Engineer: The starting design is a nanobody against a ParB-like nuclease domain-containing protein from Cytophagales.

Target: MNLKAQLLELIKAEELDLLSSHKTLSLPVIERIYKKMRLNLRFGSIQVDKDIILNGHHRYLASRLANFPVDQVPGIKTAAKELIEWQNVELVEDDWDTEAKIRYLNKEDARYNDMSLEELLAKLDTIN

Nanobody: QVQLQESGGGLVQAGSSLRLACAATGSISSFNAMGWYRQAPGKQRGMVAIIKSSGGTVYADSVKGRFTISRDNAKNTVYLQMNSLKPEDTATYYCHALRVRGLYPRGGPYEYWGQGTQVTVSS

Computed backbone of the complex, before any changes:
Amino acid sequence: MNLKAQLLELIKAEELDLLSSHKTLSLPVIERIYKKMRLNLRFGSIQVDKDIILNGHHRYLASRLANFPVDQVPGIKTAAKELIEWQNVELVEDDWDTEAKIRYLNKEDARYNDMSLEELLAKLDTIN
Amino acid sequence: QVQLQESGGGLVQAGSSLRLACAATGSISSFNAMGWYRQAPGKQRGMVAIIKSSGGTVYADSVKGRFTISRDNAKNTVYLQMNSLKPEDTATYYCHALRVRGLYPRGGPYEYWGQGTQVTVSS
């Protein structure tokens, strides 16, 4: 069963306690975060207003799929955000991150977790 | 229940060699990676060497050429051969094992740590 199918199962089972403010999300981005969570990497807090995610949608979905906690902090209020039910969010195969962005995020995620980039890359290599 | 037990630490002179061993309960072939980490007083714990299930190895820059990680699946043991020891290698050395069961099943991640063995290198 692939990543998209597992996420759709979570949505159908109503296991998501927050709501989206985005209409589309990138499956490759979610998958990279998910793999890191499967290696016990922590991520920064997501931003939430009431029960609507303002920032951190990919981290949220990855965290729910991995059953791995991510903290929430109040977001800065902006103009009214559109509420998007998860059934209406499109999970796209298009990779929103460039190779340069992926390398940058690997460095930052390793740093955030007190590990070297070389250590993170070695561990990522073992899960496929 | 996996348990890791380190041995082989001690006090040695600079330039000496030591061999650390990490014995595991159960089969080490089931881990995605095993490795050695070290922590000196006042410093964060850092990777020294990792051996992947594939047999591939990764080393911290500070130990390349001096340290060698290896495994013996029949003995359920991972080794760290430490040559040309320097005072900067003084630390508590911890064995680590990582298991992640498949990419999409939700079992894991499981990390296991030994209690540590002290290595002290005097100048």

How does it sit?

Analyst: Its CDR3 lies across target Y34, R38 and N40, while CDR1, CDR2 and the framework meet the target helix around E118 to T126. Numbering is sequential along each chain, not an antibody scheme. Every structure and outcome here is computed, not measured.

Engineer: The first trial mutates the starting design, our reference. Binder G102 hydrogen-bonds through its backbone to target R38. Does G102D gain affinity?

Analyst: No, predicted affinity is essentially unchanged. The aspartate forms a salt bridge with R38, but binder E111 loses its hydrogen bond to target N40, perhaps offsetting it.

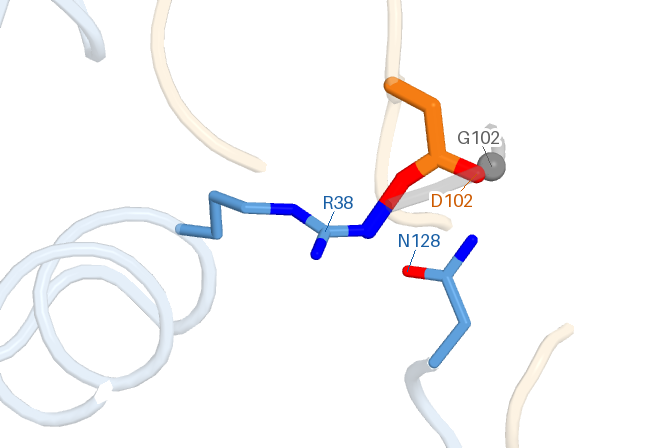
G102D beside target R38 and N128, with the old side chain gray, the new one orange and target residues blue. Only one of the repeated predictions is pictured each time, with dashes for its possible hydrogen bonds; the text counts only contacts that most of the models share.

Engineer: Binder Y104 rests on target Q6, and P109 on target R38, L39 and N40. Claim: Y104S with P109R beats the reference. Agree?

Analyst: Disagree; it is predicted to bind worse. The arginine hydrogen-bonds to target M37 and N40, while the serine only grazes the target. Losing the ring may matter, but the mutations aren't separated.

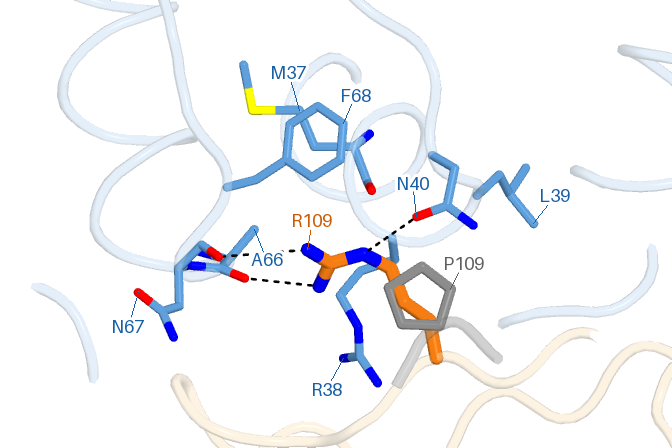
P109R among target M37, R38, N40 and F68.

Engineer: Does P109F, replacing that same proline, weaken or strengthen the grip?

Analyst: It greatly weakens the predicted grip, leaving no reliable pose. A rigid aromatic ring probably fits poorly there.

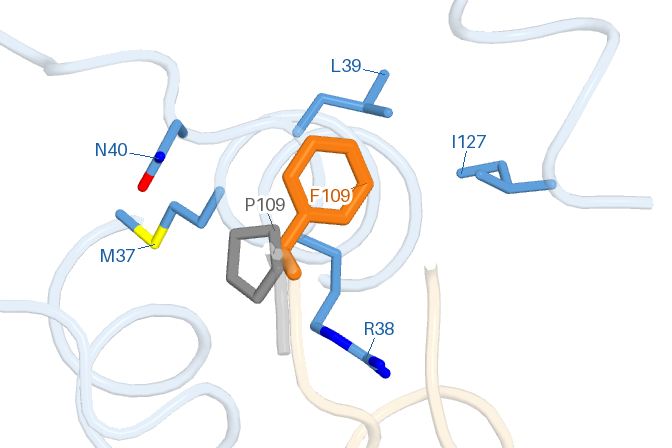
P109F laid onto the reference pose near target R38, L39 and N40.

Engineer: Binder N32, in CDR1, hydrogen-bonds to target T126's backbone. How does N32Y with G102Q, at the glycine bonding target R38, stack up?

Analyst: Far behind in the prediction, with no trustworthy placement. Either mutation could be responsible.

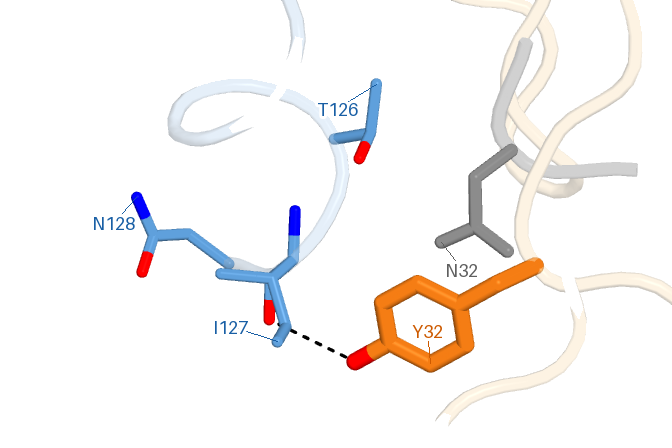
N32Y near target T126, I127 and N128.

Engineer: Does N32Y alone gain affinity?

Analyst: No, predicted affinity falls sharply, again without a dependable pose. This mutation suffices for the loss, plausibly because tyrosine cannot reproduce the small amide's bond to target T126.

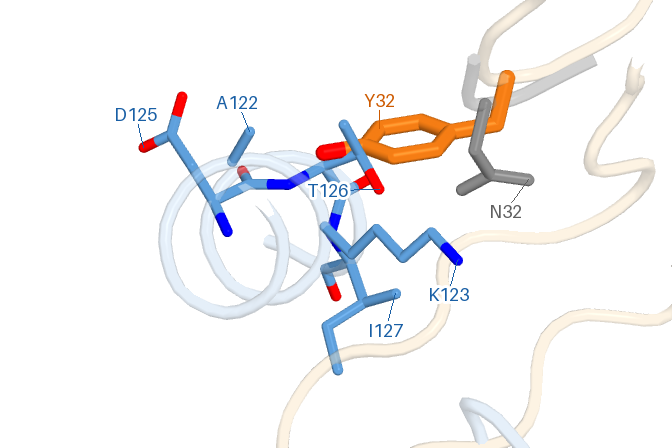
N32Y laid onto the reference pose near target D125, T126 and I127.

Engineer: Back to the proline on target R38 to N40. Claim: P109Q is a better binder.

Analyst: Disagree; it is modelled as about equal. Glutamine makes no lasting contact, so proline's packing seems dispensable. A flexible side chain may escape where phenylalanine cannot.

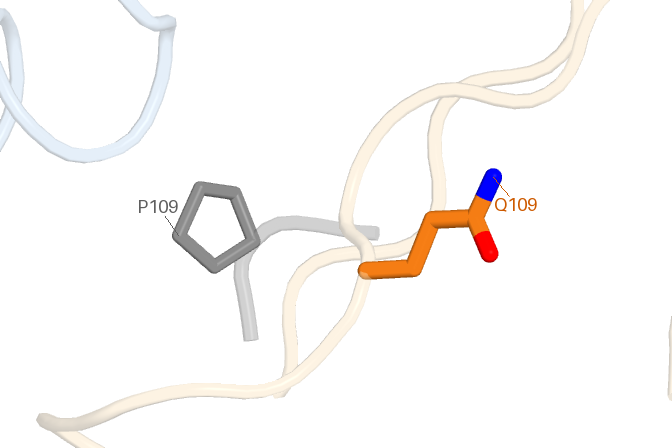
P109Q, with the old binder laid onto the new pose and no target residue close enough to draw.

Engineer: Binder L103's backbone bonds to target Y34. Does L103Y, together with P109V at that proline, loosen or tighten the hold?

Analyst: The expected hold is much looser. No convincing pose emerges, and this trial cannot apportion the loss.

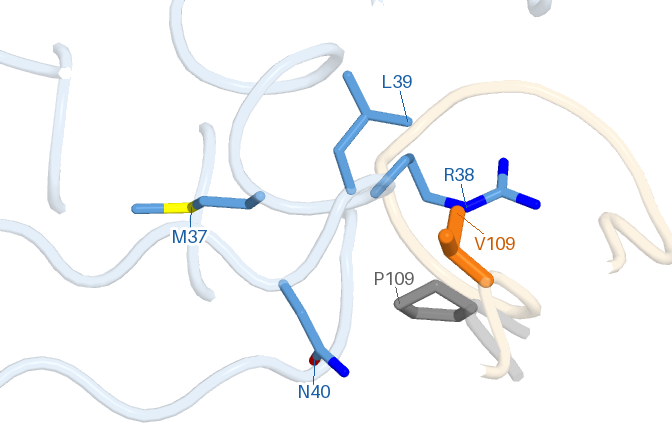
P109V laid onto the reference pose near target R38, L39 and N40.

Engineer: Binder L98, in CDR3, packs against target K123. How does L98K compare?

Analyst: Far behind, by prediction, with no settled pose. It likely trades nonpolar packing along the target lysine for repulsion between positive charges.

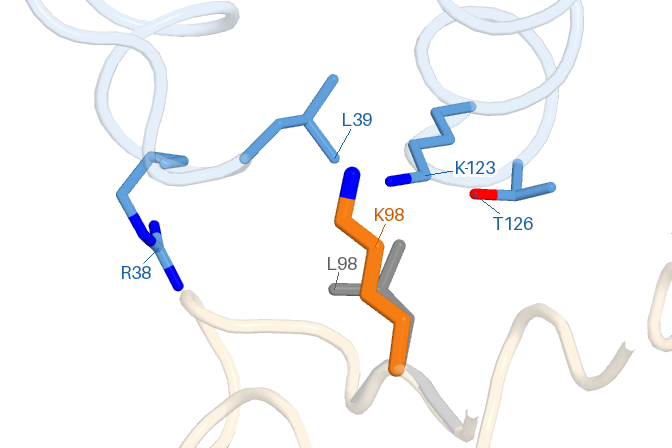
L98K laid onto the reference pose near target R38, K123 and T126.

Engineer: Binder I50, in CDR2, just brushes target E119 and A122. Does I50V raise affinity?

Analyst: No, computed affinity holds about steady. The pose shifts and valine grazes target T126. Contacts with target E119 are lost and others gained at A122 and L65, apparently an even exchange.

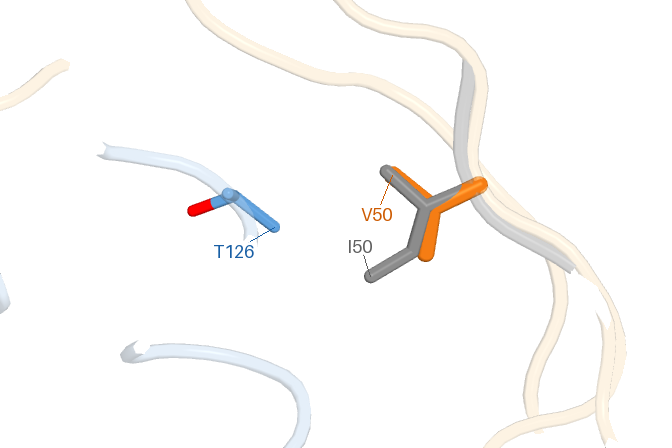
I50V near target T126, with the old binder laid onto the new pose.

Engineer: Binder R101 bonds to target R38 through its backbone, and P105 has no consistent contact. Claim: R101G with P105Y binds better.

Analyst: Agree, it is predicted to bind better, and becomes the reference. G101 has no stable contact, but the backbones of binder V100, Y105 and G108 now bond to R38. Added loop flexibility or less positive charge near R38 could help; neither mutation is isolated.

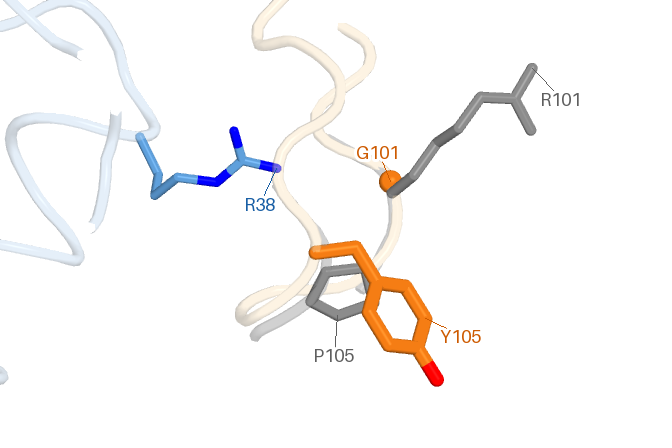
R101G and P105Y beside target R38.

Engineer: Binder P109 now lies against target R38 and N40. Does P109V alone weaken or strengthen the grip?

Analyst: It weakens it greatly in the model. Valine touches target R38 and L39, but binder N32, Y37 and V100 lose hydrogen bonds. Branching next to the backbone may distort the loop.

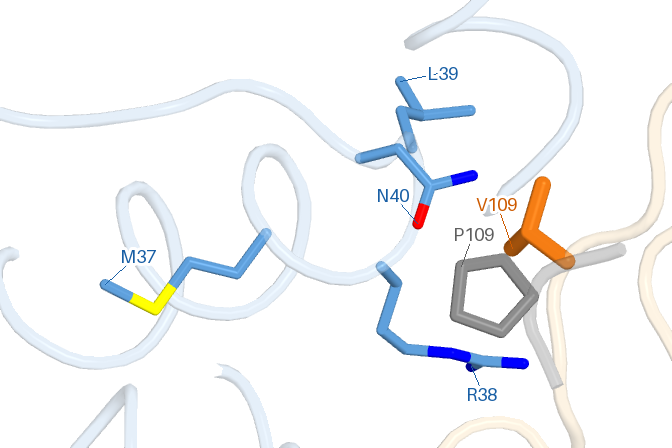
P109V beside target R38, L39 and N40.

Engineer: Binder R106 only skims target R64, L65 and N67. Where does R106I stand?

Analyst: Behind the reference in predicted binding. Isoleucine finds no steady partner, and binder V100 and G102 lose backbone bonds to target R38, though G101 gains one. This largely polar patch may prefer a long polar side chain.

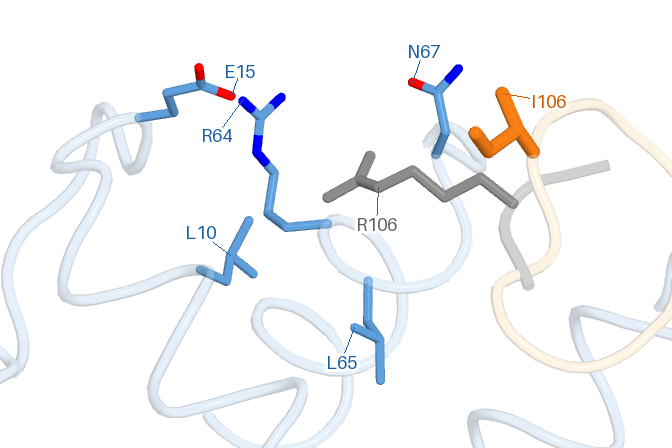
R106I near target E15, R64, L65 and N67.

Engineer: Binder L103 has backbone bonds to target Y34 and R38, and packs against Y34 and K35. Is L103I an affinity gain?

Analyst: No, predicted affinity is about the same. Isoleucine keeps the Y34 bond, drops the R38 bond and also reaches target I127 and N128. Either aliphatic shape seems acceptable.

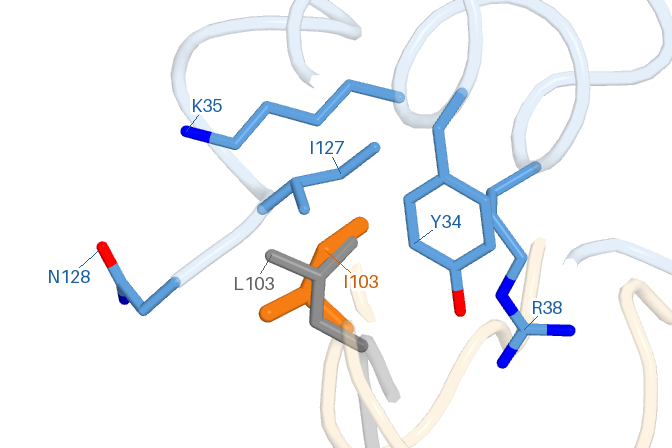
L103I among target Y34, K35, R38, I127 and N128.

Engineer: Binder Y104 contacts target L3, Q6 and Y34 and hydrogen-bonds to target E31. Claim: Y104F is the better binder.

Analyst: Agree; predicted binding improves, making this the reference. The E31 bond goes, but the ring adds target M1, N2 and L65, and the backbone bonds to Y34. Without its hydroxyl, it probably settles better into this partly hydrophobic patch.

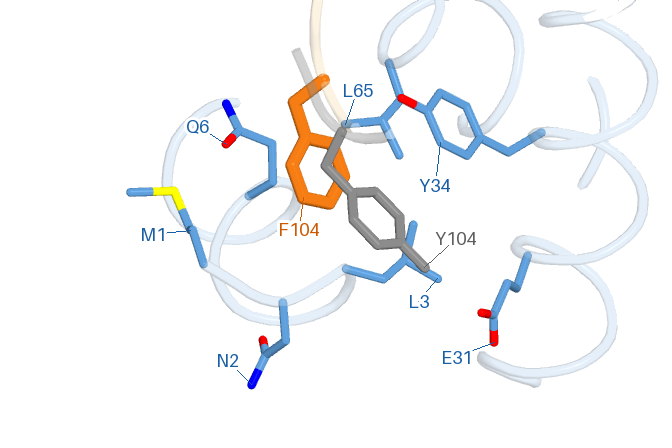
Y104F among target M1, L3, Q6, E31, Y34 and L65.

Engineer: Binder K52, in CDR2, forms a salt bridge with target D125. Does K52R, plus F104W in that patch, loosen or tighten the grip?

Analyst: The modelled grip loosens greatly. Arginine keeps the bridge, but tryptophan packs only against target L3 and Y34, and binder N32 and Y37 lose hydrogen bonds. The ring may be too large, though K52R could contribute.

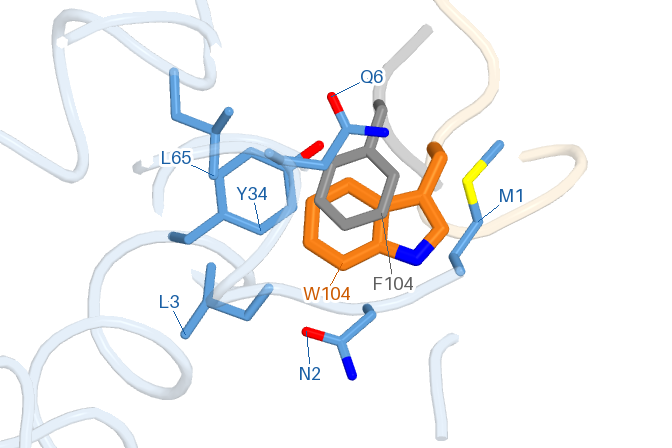
F104W near target M1, L3, Q6, Y34 and L65.

Engineer: Binder V100 sits against target R38 and I127. How does V100L, with F104M replacing the same ring, stack up?

Analyst: Far behind, as computed. The pose moves, leucine adds target L39, and methionine keeps no regular contact. Losing the flat ring is a plausible cause, but isn't isolated.

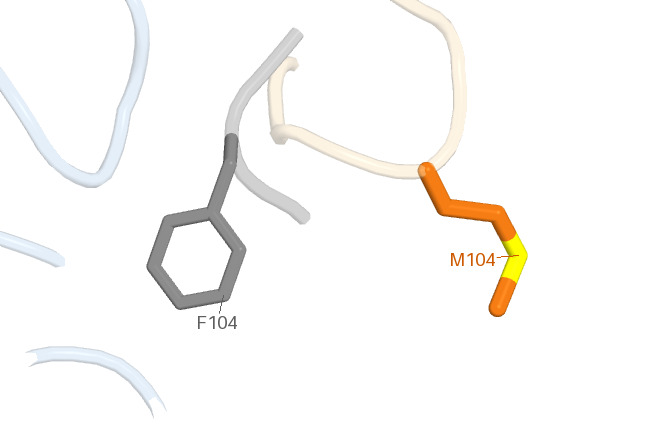
F104M, with the old binder laid onto the new pose and no target residue close enough to draw.

Engineer: Binder E111 makes only glancing contact with target N40 and K123. Does E111T gain affinity?

Analyst: No, predicted affinity drops steeply, and no credible pose remains. Such faint contacts don't explain it; the negative charge may matter near K123.

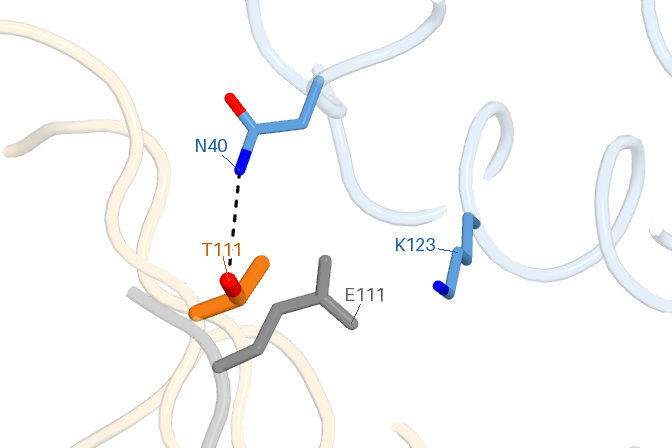
E111T near target N40 and K123.

Engineer: Binder P109 still rests on target R38 and N40. Claim: P109A binds better than the reference.

Analyst: Agree, it is predicted to, and the mutation stays. Alanine's backbone bonds to both, and it packs against target L39. Binder R106 gains a salt bridge with target E15, and G107 a backbone bond with target A66. Replacing proline frees a backbone NH, but only alanine seems small enough to exploit it.

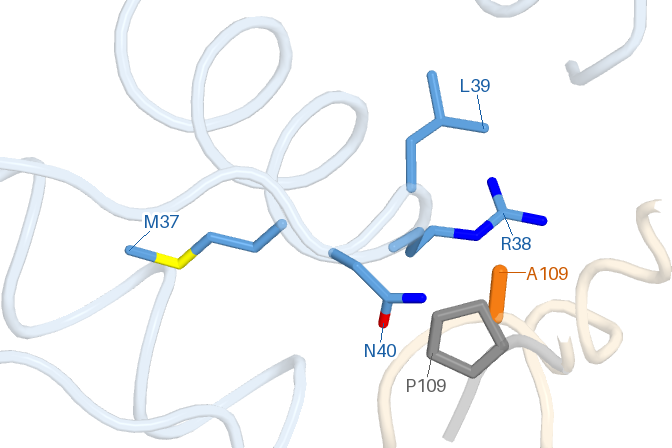
P109A beside target R38, L39 and N40.

Engineer: Which design is best overall?

Analyst: This one, carrying R101G, Y104F, P105Y and P109A. It has a confident modelled interface and is predicted to bind far better than the start.

Final design: QVQLQESGGGLVQAGSSLRLACAATGSISSFNAMGWYRQAPGKQRGMVAIIKSSGGTVYADSVKGRFTISRDNAKNTVYLQMNSLKPEDTATYYCHALRVGGLFYRGGAYEYWGQGTQVTVSS

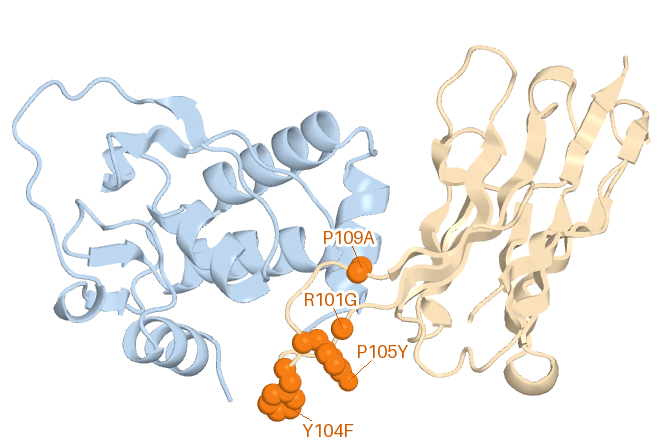
The final complex, with the target pale blue, the binder pale orange and side chains changed from the start as orange spheres.

Engineer: What does this target want from a binder?

Analyst: The predictions favor a CDR3 whose backbone bonds to target R38 and N40, with alanine at binder 109 and the G101 and Y105 pair. They prefer phenylalanine at binder 104, by the target's N-terminus, arginine at 106 near target E15, and glutamate at 111 near target N40. Along the E118 to T126 helix, the favored design keeps the binder's small polar N32, hydrogen-bonding Y37, nonpolar L98, and K52 and K64 opposite the target's acidic D125 and E118.

They disfavor phenylalanine or valine at binder 109, tyrosine at 32, lysine at 98, isoleucine at 106 and threonine at 111. Tryptophan, methionine and serine at 104 are suspect, though each appears only alongside another mutation.